Reshaping a nanobody against ribosomal protein uL23

The starting design is a 116-residue nanobody that sits against the large ribosomal subunit protein uL23 of Staphylococcus aureus, spanning the target's C-terminal tail and a loop and helix near its N-terminus. All structures and effects here are predictions, with no binding measurements behind them.

The target: MEARDILKRPVITEKSSEAMAEDKYTFDVDTRVNKTQVKMAVEEIFNVKVASVNIMNYKPKKKRMGRYQGYTNKRRKAIVTLKEGSIDLFN

The starting nanobody: QLQLVESGGGLVQAGGSMRLSCAASGTGPIALAGWHRQAPGKQRELVAKIIRRRTTYDDSVKGRFTISRDNTKNTVYLQMNSLKVEDTAVYYCAAIVDDDNYPAYWGQGTQVTVSS

Computed backbone of the complex, before any changes:
Amino acid sequence: MEARDILKRPVITEKSSEAMAEDKYTFDVDTRVNKTQVKMAVEEIFNVKVASVNIMNYKPKKKRMGRYQGYTNKRRKAIVTLKEGSIDLFN
Amino acid sequence: QLQLVESGGGLVQAGGSMRLSCAASGTGPIALAGWHRQAPGKQRELVAKIIRRRTTYDDSVKGRFTISRDNTKNTVYLQMNSLKVEDTAVYYCAAIVDDDNYPAYWGQGTQVTVSS
């Protein structure tokens, strides 16, 4: 699994935006990856040093679609704390 | 879904000032906006970004450039003062929308030329 397959997209909310002042960046990641894979992917893609990774799992939830019900997709997020460098989220 | 249109570029003498605008149209609030530039023969580089009220600048433009936004007009600005010839580049507006799974949106760019 290549680094670009591990990191899906940045997650930018009010909370994650405030965390960036503390060198913390939040990403949607592949649901099959662990902390070590996320650390390696971030360091490879952005040429930075990662201090820690915190993983959060989001279970599928019921979602109403008119008179039908379905489920949201399983999601995994990683909060990556940097030791060195910075990340350009536009790239 | 989100469309970005830059304006305000052109020709200016060194030491002069210029203000770039980036009008955003489409759905969703902008969570992160920024300006990049690409000089001839060089890679595109981040110049400034704004998240909520927090601004960040490249060292080469600190104290000379100011990024700001007007949420009522859904517009992002770059005020460029004390312009130098090395600021000559195509300037691109970029934005990321809250809770959007799409990649960053980019404008088409506006040329800024600083003459000595």

Numbering is sequential along each chain rather than by an antibody scheme, and residues are the nanobody's unless marked as the target's. Target F90, in the tail, is surrounded by L32 from CDR1, A94 and A104 from CDR3, and the framework residues H36, L46 and W106. H36 also hydrogen bonds to target D88. A31, L32 and I96 cover target I12, the latter two also reaching target L89. From CDR2, I51 lies against target S17 and M20, and R54 against target M20 and A21. Each step modifies the best design so far, called the template, and is compared with it.

Step 1 checks A33W+G34W+D98L in silico, and it looks like a downgrade. A33 and G34 in CDR1 only graze target F90, as D98 in CDR3 does target I12 and T13. The variant has no reliable pose. Two tryptophans may overcrowd this spot, but their effect can't be separated from that of D98L.

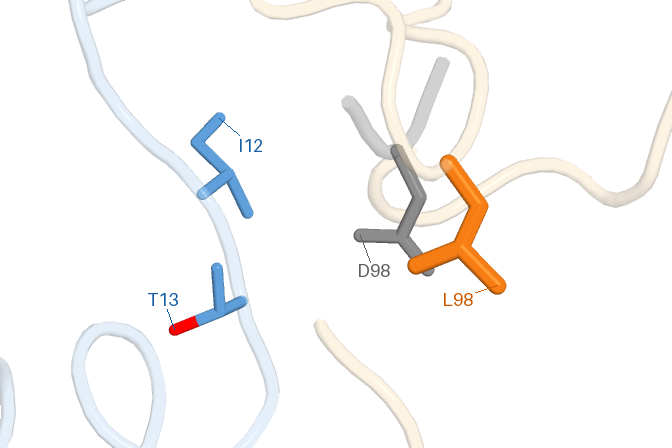
D98L is overlaid on the template's pose near target I12 and T13, with the old side chain gray, the new one orange and target residues blue. The close-ups each come from a single predicted structure, whose polar contacts are dashed; the text follows the consensus of the predictions, so the two can differ.

Should K49M+A104M be made, as in step 2, recognition of the target is predicted to deteriorate. K49 in CDR2 brushes target I87 and F90, while A104 rests against that same ring. Methionine generally suits aromatic neighbours, yet this variant can't be placed with confidence, perhaps for lack of room.

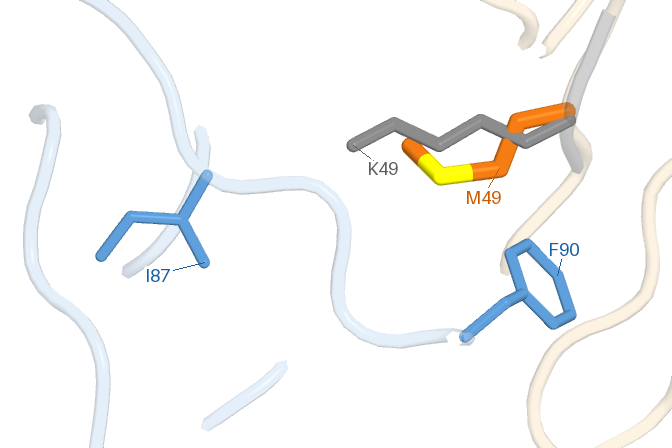
K49M is overlaid on the template's pose beside target I87 and F90.

In step 3, the predicted effect of L32F+I51M+A104L on binding is negative. All three positions already pack against the target, and no dependable pose emerges with the replacements. Since they remain hydrophobic, shape may matter more here than greasiness alone.

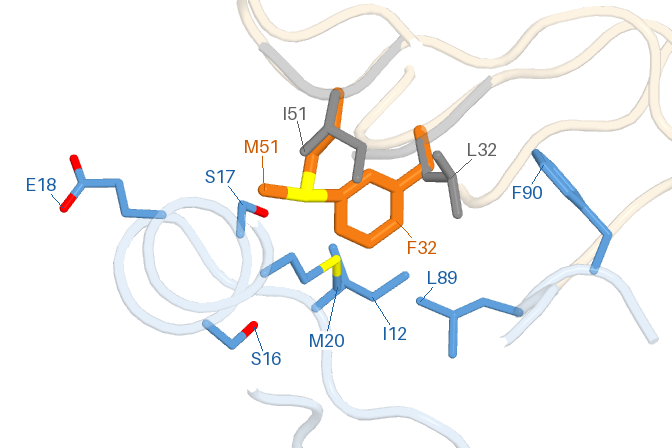
L32F and I51M are overlaid on the template's pose among target I12, S17, M20, L89 and F90.

Under I51S+R52Y+Y102M, step 4, the modelled interface becomes much stronger. S51 trades isoleucine's packing for a hydrogen bond to target S17. Where R52 only skimmed the surface, Y52 lies against target T13 and E14. Position 102 in CDR3 has no lasting contact before or after, so the CDR2 pair is the likelier explanation, though no change is isolated. This variant becomes the template.

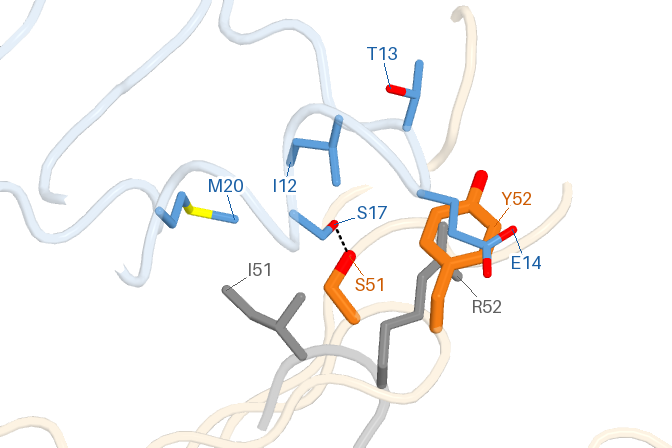
R52Y and I51S are shown with target I12, T13, E14, S17 and M20.

One would expect step 5's N101E+A104P variant to bind more weakly than the template. Position 101 in CDR3 still grazes target R9, and proline keeps alanine's contact with target F90. However, S51 loses its hydrogen bond to target S17, suggesting that changes in CDR3 can disturb the fit across the interface.

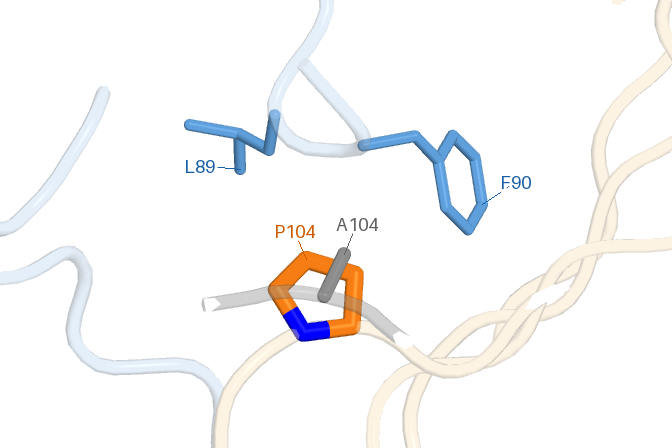
A104P is shown beside target L89 and F90.

Step 6, V97P+N101E+A104P, is classed by prediction as strongly affinity-reducing. The contacts don't explain it: the changed positions behave as before, and the D100 backbone even gains a hydrogen bond to target R9. Only V97P distinguishes this from step 5, so proline may distort CDR3 from a position with no stable target contact.

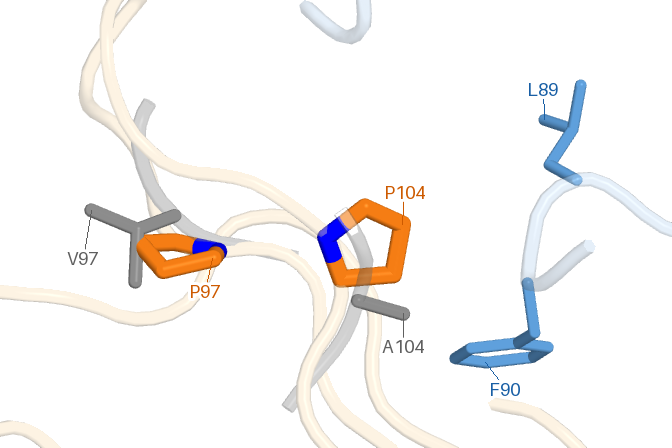
A104P and V97P are shown with target L89 and F90.

Checked in silico, step 7's A33L+K49L+A104I looks like a downgrade. Position 33 still only brushes target F90, while 49 and 104 pack against it in both template and variant. Elsewhere, R54 gains a hydrogen bond to the backbone of target S17, and D100 and M102 engage target R9. These added contacts leave the loss unexplained.

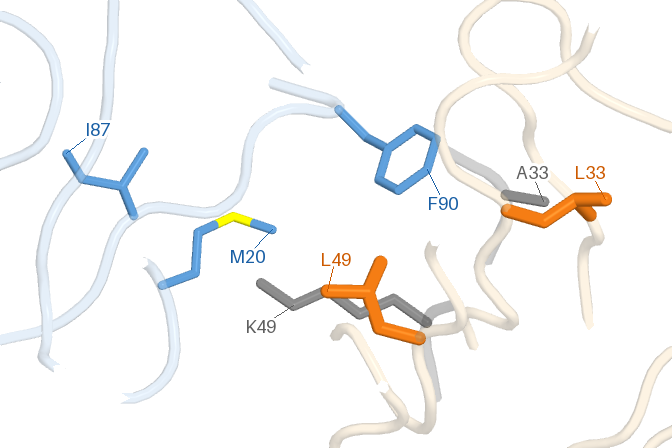
K49L and A33L are shown with target M20, I87 and F90.

Should L32V+A104M be made, in step 8, predicted recognition deteriorates sharply. L32 bridges target I12, L89 and F90, a span that the shorter valine may not manage. A104M, beside target F90, also featured in step 2 and could share the blame. The variant yields no trustworthy pose to settle the matter.

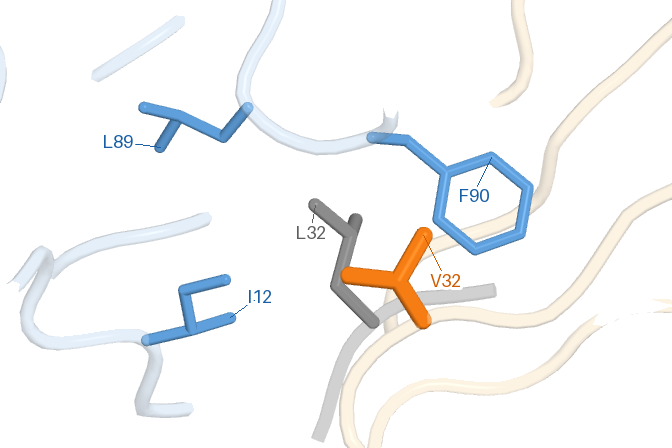
L32V is shown with target I12, L89 and F90.

The computed effect of G34W+I96N+A104F, step 9, is strongly negative. In the template, I96 lies against target I12, L89 and F90. Asparagine offers that oily patch a polar amide, while the other changes bring two large rings near target F90. Either could explain why no convincing pose is found.

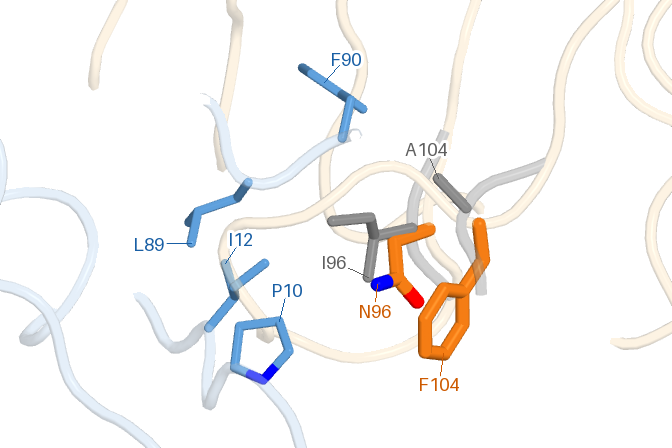
I96N and A104F are overlaid on the template's pose near target P10, I12, L89 and F90.

Under Y52M+N101D, step 10, the interface is predicted to become much weaker, and its geometry is uncertain. N101 hardly reaches target R9, whereas Y52 rests on target T13 and E14. Exchanging that flat ring for a flexible chain is therefore the more plausible cause.

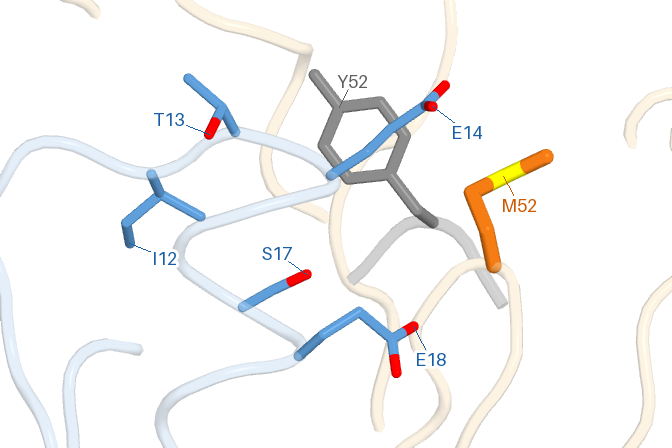
Y52M is shown with target I12, T13, E14, S17 and E18.

One would expect D99G+D100E, step 11, to bind about as tightly as the template. G99 now grazes target R9, E100 does so just as the aspartate did, and I96 picks up target P10. These CDR3 side chains seem peripheral, and the template stays as it is.

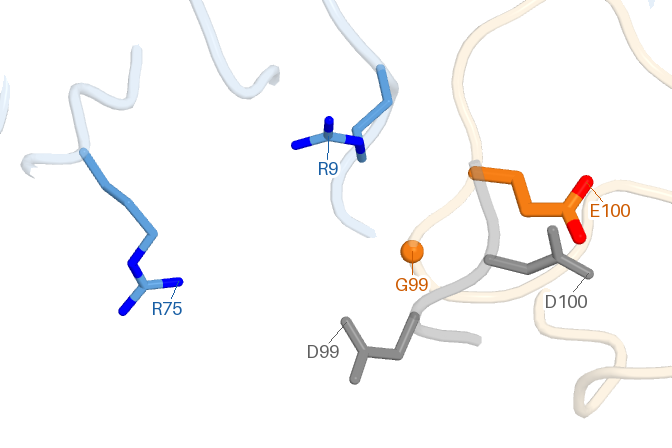
D100E and D99G are shown with target R9 and R75.

Step 12's Y52N+N101Y is predicted to be strongly affinity-reducing. N52 hydrogen bonds to target E14 and, through its backbone, to target E18, while Y101 leans on target R9. But the nanobody shifts. A31 and L32 pick up target S17, L32 lets go of target I12 and L89, and S51 loses its hydrogen bond. The new contacts apparently can't repay those losses.

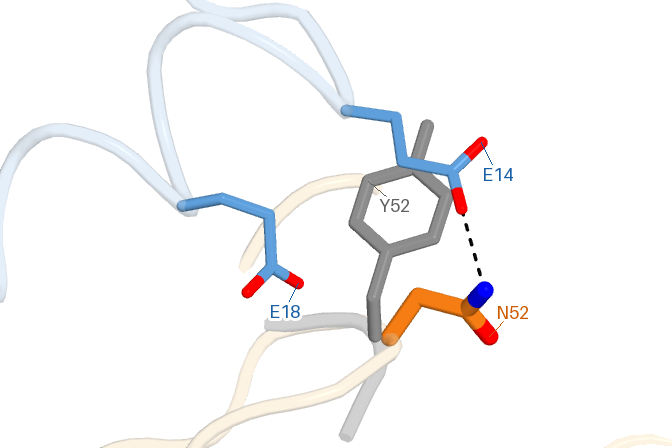
Y52N is shown with target E14 and E18, with the template overlaid on the variant's pose.

Step 13 checks A31Y+S51R+Y52Q in silico, and it looks like a major downgrade. It replaces a small contact with target I12, the serine bonded to target S17 and the ring on target T13 and E14. The variant can't be placed reliably, and both added bulk and the missing ring are plausible reasons.

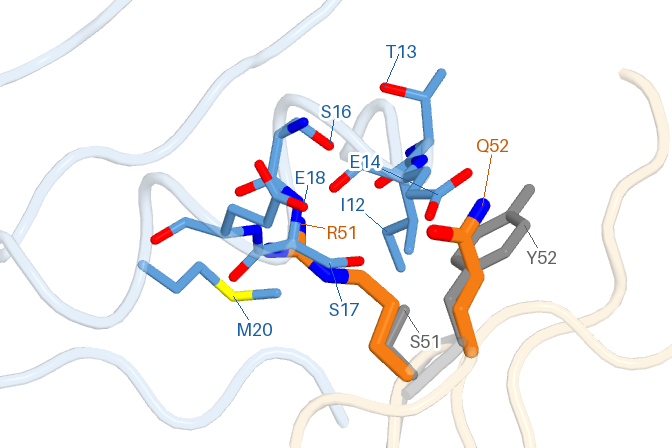
Y52Q and S51R are overlaid on the template's pose near target T13, E14, S17 and M20.

Should R54P+I96T be made, in step 14, recognition is expected to deteriorate badly. R54 touches target A21, and proline could strain CDR2 there. Threonine is branched like isoleucine but smaller and more polar, probably a poorer partner for target I12, L89 and F90. No clear pose emerges to distinguish these explanations.

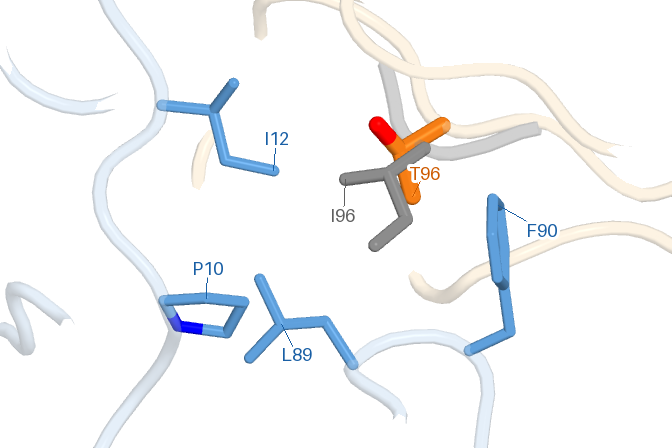
I96T is overlaid on the template's pose near target P10, I12, L89 and F90.

In step 15, the predicted effect of N101E+P103R is positive. E101 still only brushes target R9, and position 103 has no lasting contact either way. Their neighbours gain instead: the D100 backbone hydrogen bonds to target R9, and M102 settles on target R9 and P10. Removing proline may let CDR3 lie closer, though N101E could contribute. Both changes join the template.

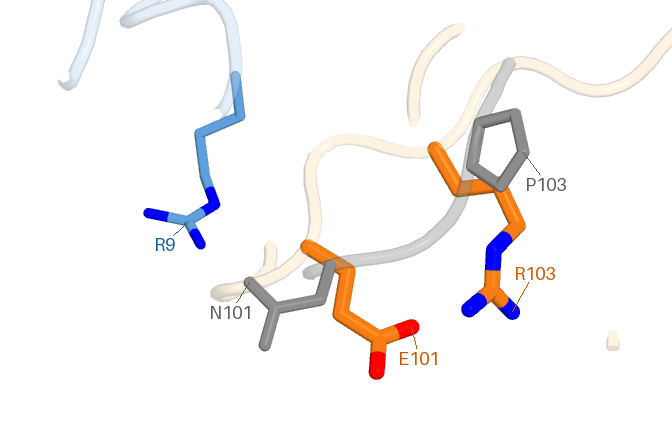
N101E and P103R are shown with target R9.

Under S51L+A95V, step 16, the modelled interface becomes much weaker. Leucine touches target I12, S17 and M20 but can't make serine's hydrogen bond. Position 95 in CDR3 stays at the fringe of target F90. Extra packing seems a poor trade for that bond, although valine may carry its own cost.

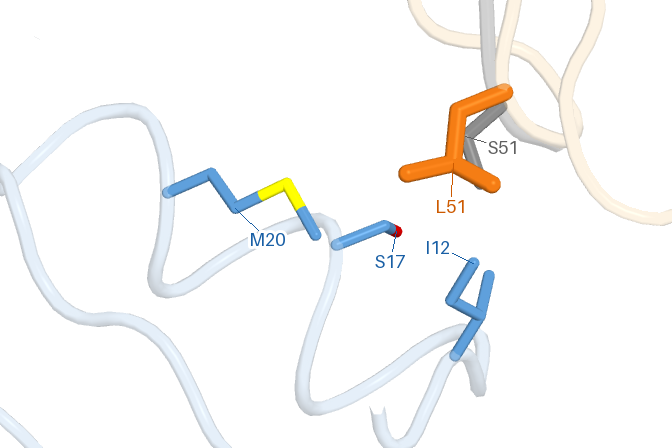
S51L is shown with target I12, S17 and M20.

One would expect step 17's S51D+A95I variant to bind more weakly than the template. Aspartate rests against target S17 without the hydrogen bond, I95 only grazes target F90, and Y52 adds a contact with target I12. Polarity alone may not suffice at 51, since aspartate normally can't donate a hydrogen bond as serine's hydroxyl can.

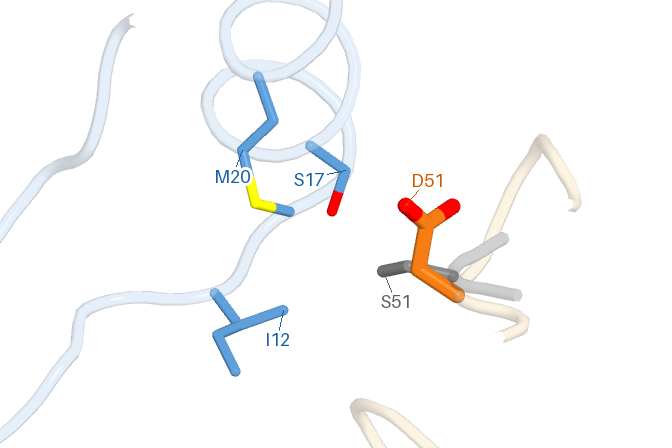
S51D is shown with target I12, S17 and M20.

Step 18, R53G+T56S, is classed by prediction as affinity-enhancing. Glycine gives up R53's salt bridge with target E14, position 56 has no stable target contact before or after, and L46 gains packing against target D88. These contacts hardly explain the gain. Exposed salt bridges often contribute little, and glycine may let CDR2 relax. Both changes are kept.

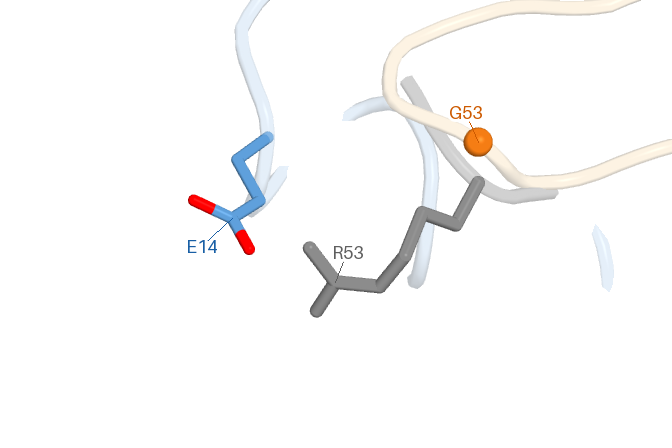
R53G is shown beside target E14.

The best design carries I51S+R52Y+R53G+T56S+N101E+Y102M+P103R. It is predicted to bind far better than the start, and its interface is modelled with confidence.

Its sequence: QLQLVESGGGLVQAGGSMRLSCAASGTGPIALAGWHRQAPGKQRELVAKISYGRTSYDDSVKGRFTISRDNTKNTVYLQMNSLKVEDTAVYYCAAIVDDDEMRAYWGQGTQVTVSS

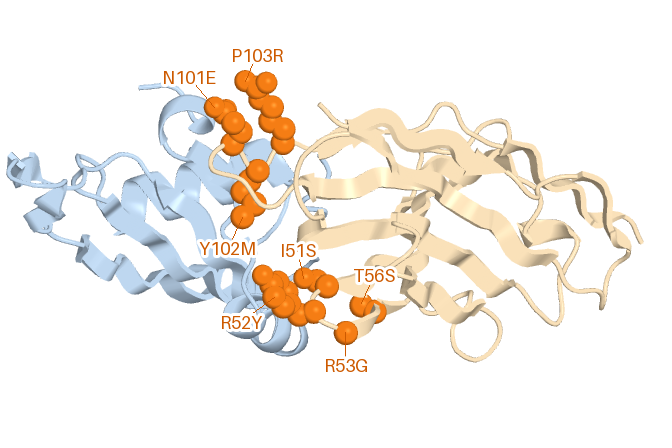
The whole final complex shows the target in pale blue and the nanobody in pale orange, with side chains that differ from the start as orange spheres.

The predictions favor a close hydrophobic fit around target I12, L89 and F90. L32 and I96 span all three, A31 adds to the cover on target I12, and H36, L46, A94, A104 and W106 surround target F90, with H36 also bonding to target D88. Along the target's helix and adjoining loop, they favor a small hydroxyl at 51 for target S17 and an aromatic ring at 52 for target I12, T13 and E14, while R54 ends up in a salt bridge with target E18. In CDR3, they favor a shape that brings the D100 backbone to target R9 and M102 onto target R9, P10 and I12.

They disfavor extra bulk around target F90, polar residues at 96, and replacing L32, S51 or Y52. Every variant that replaces A104 also fares worse. Because changes always come in groups, these are patterns rather than verdicts on single residues, but together they favor preserving the hydrophobic core and refining the loops around it.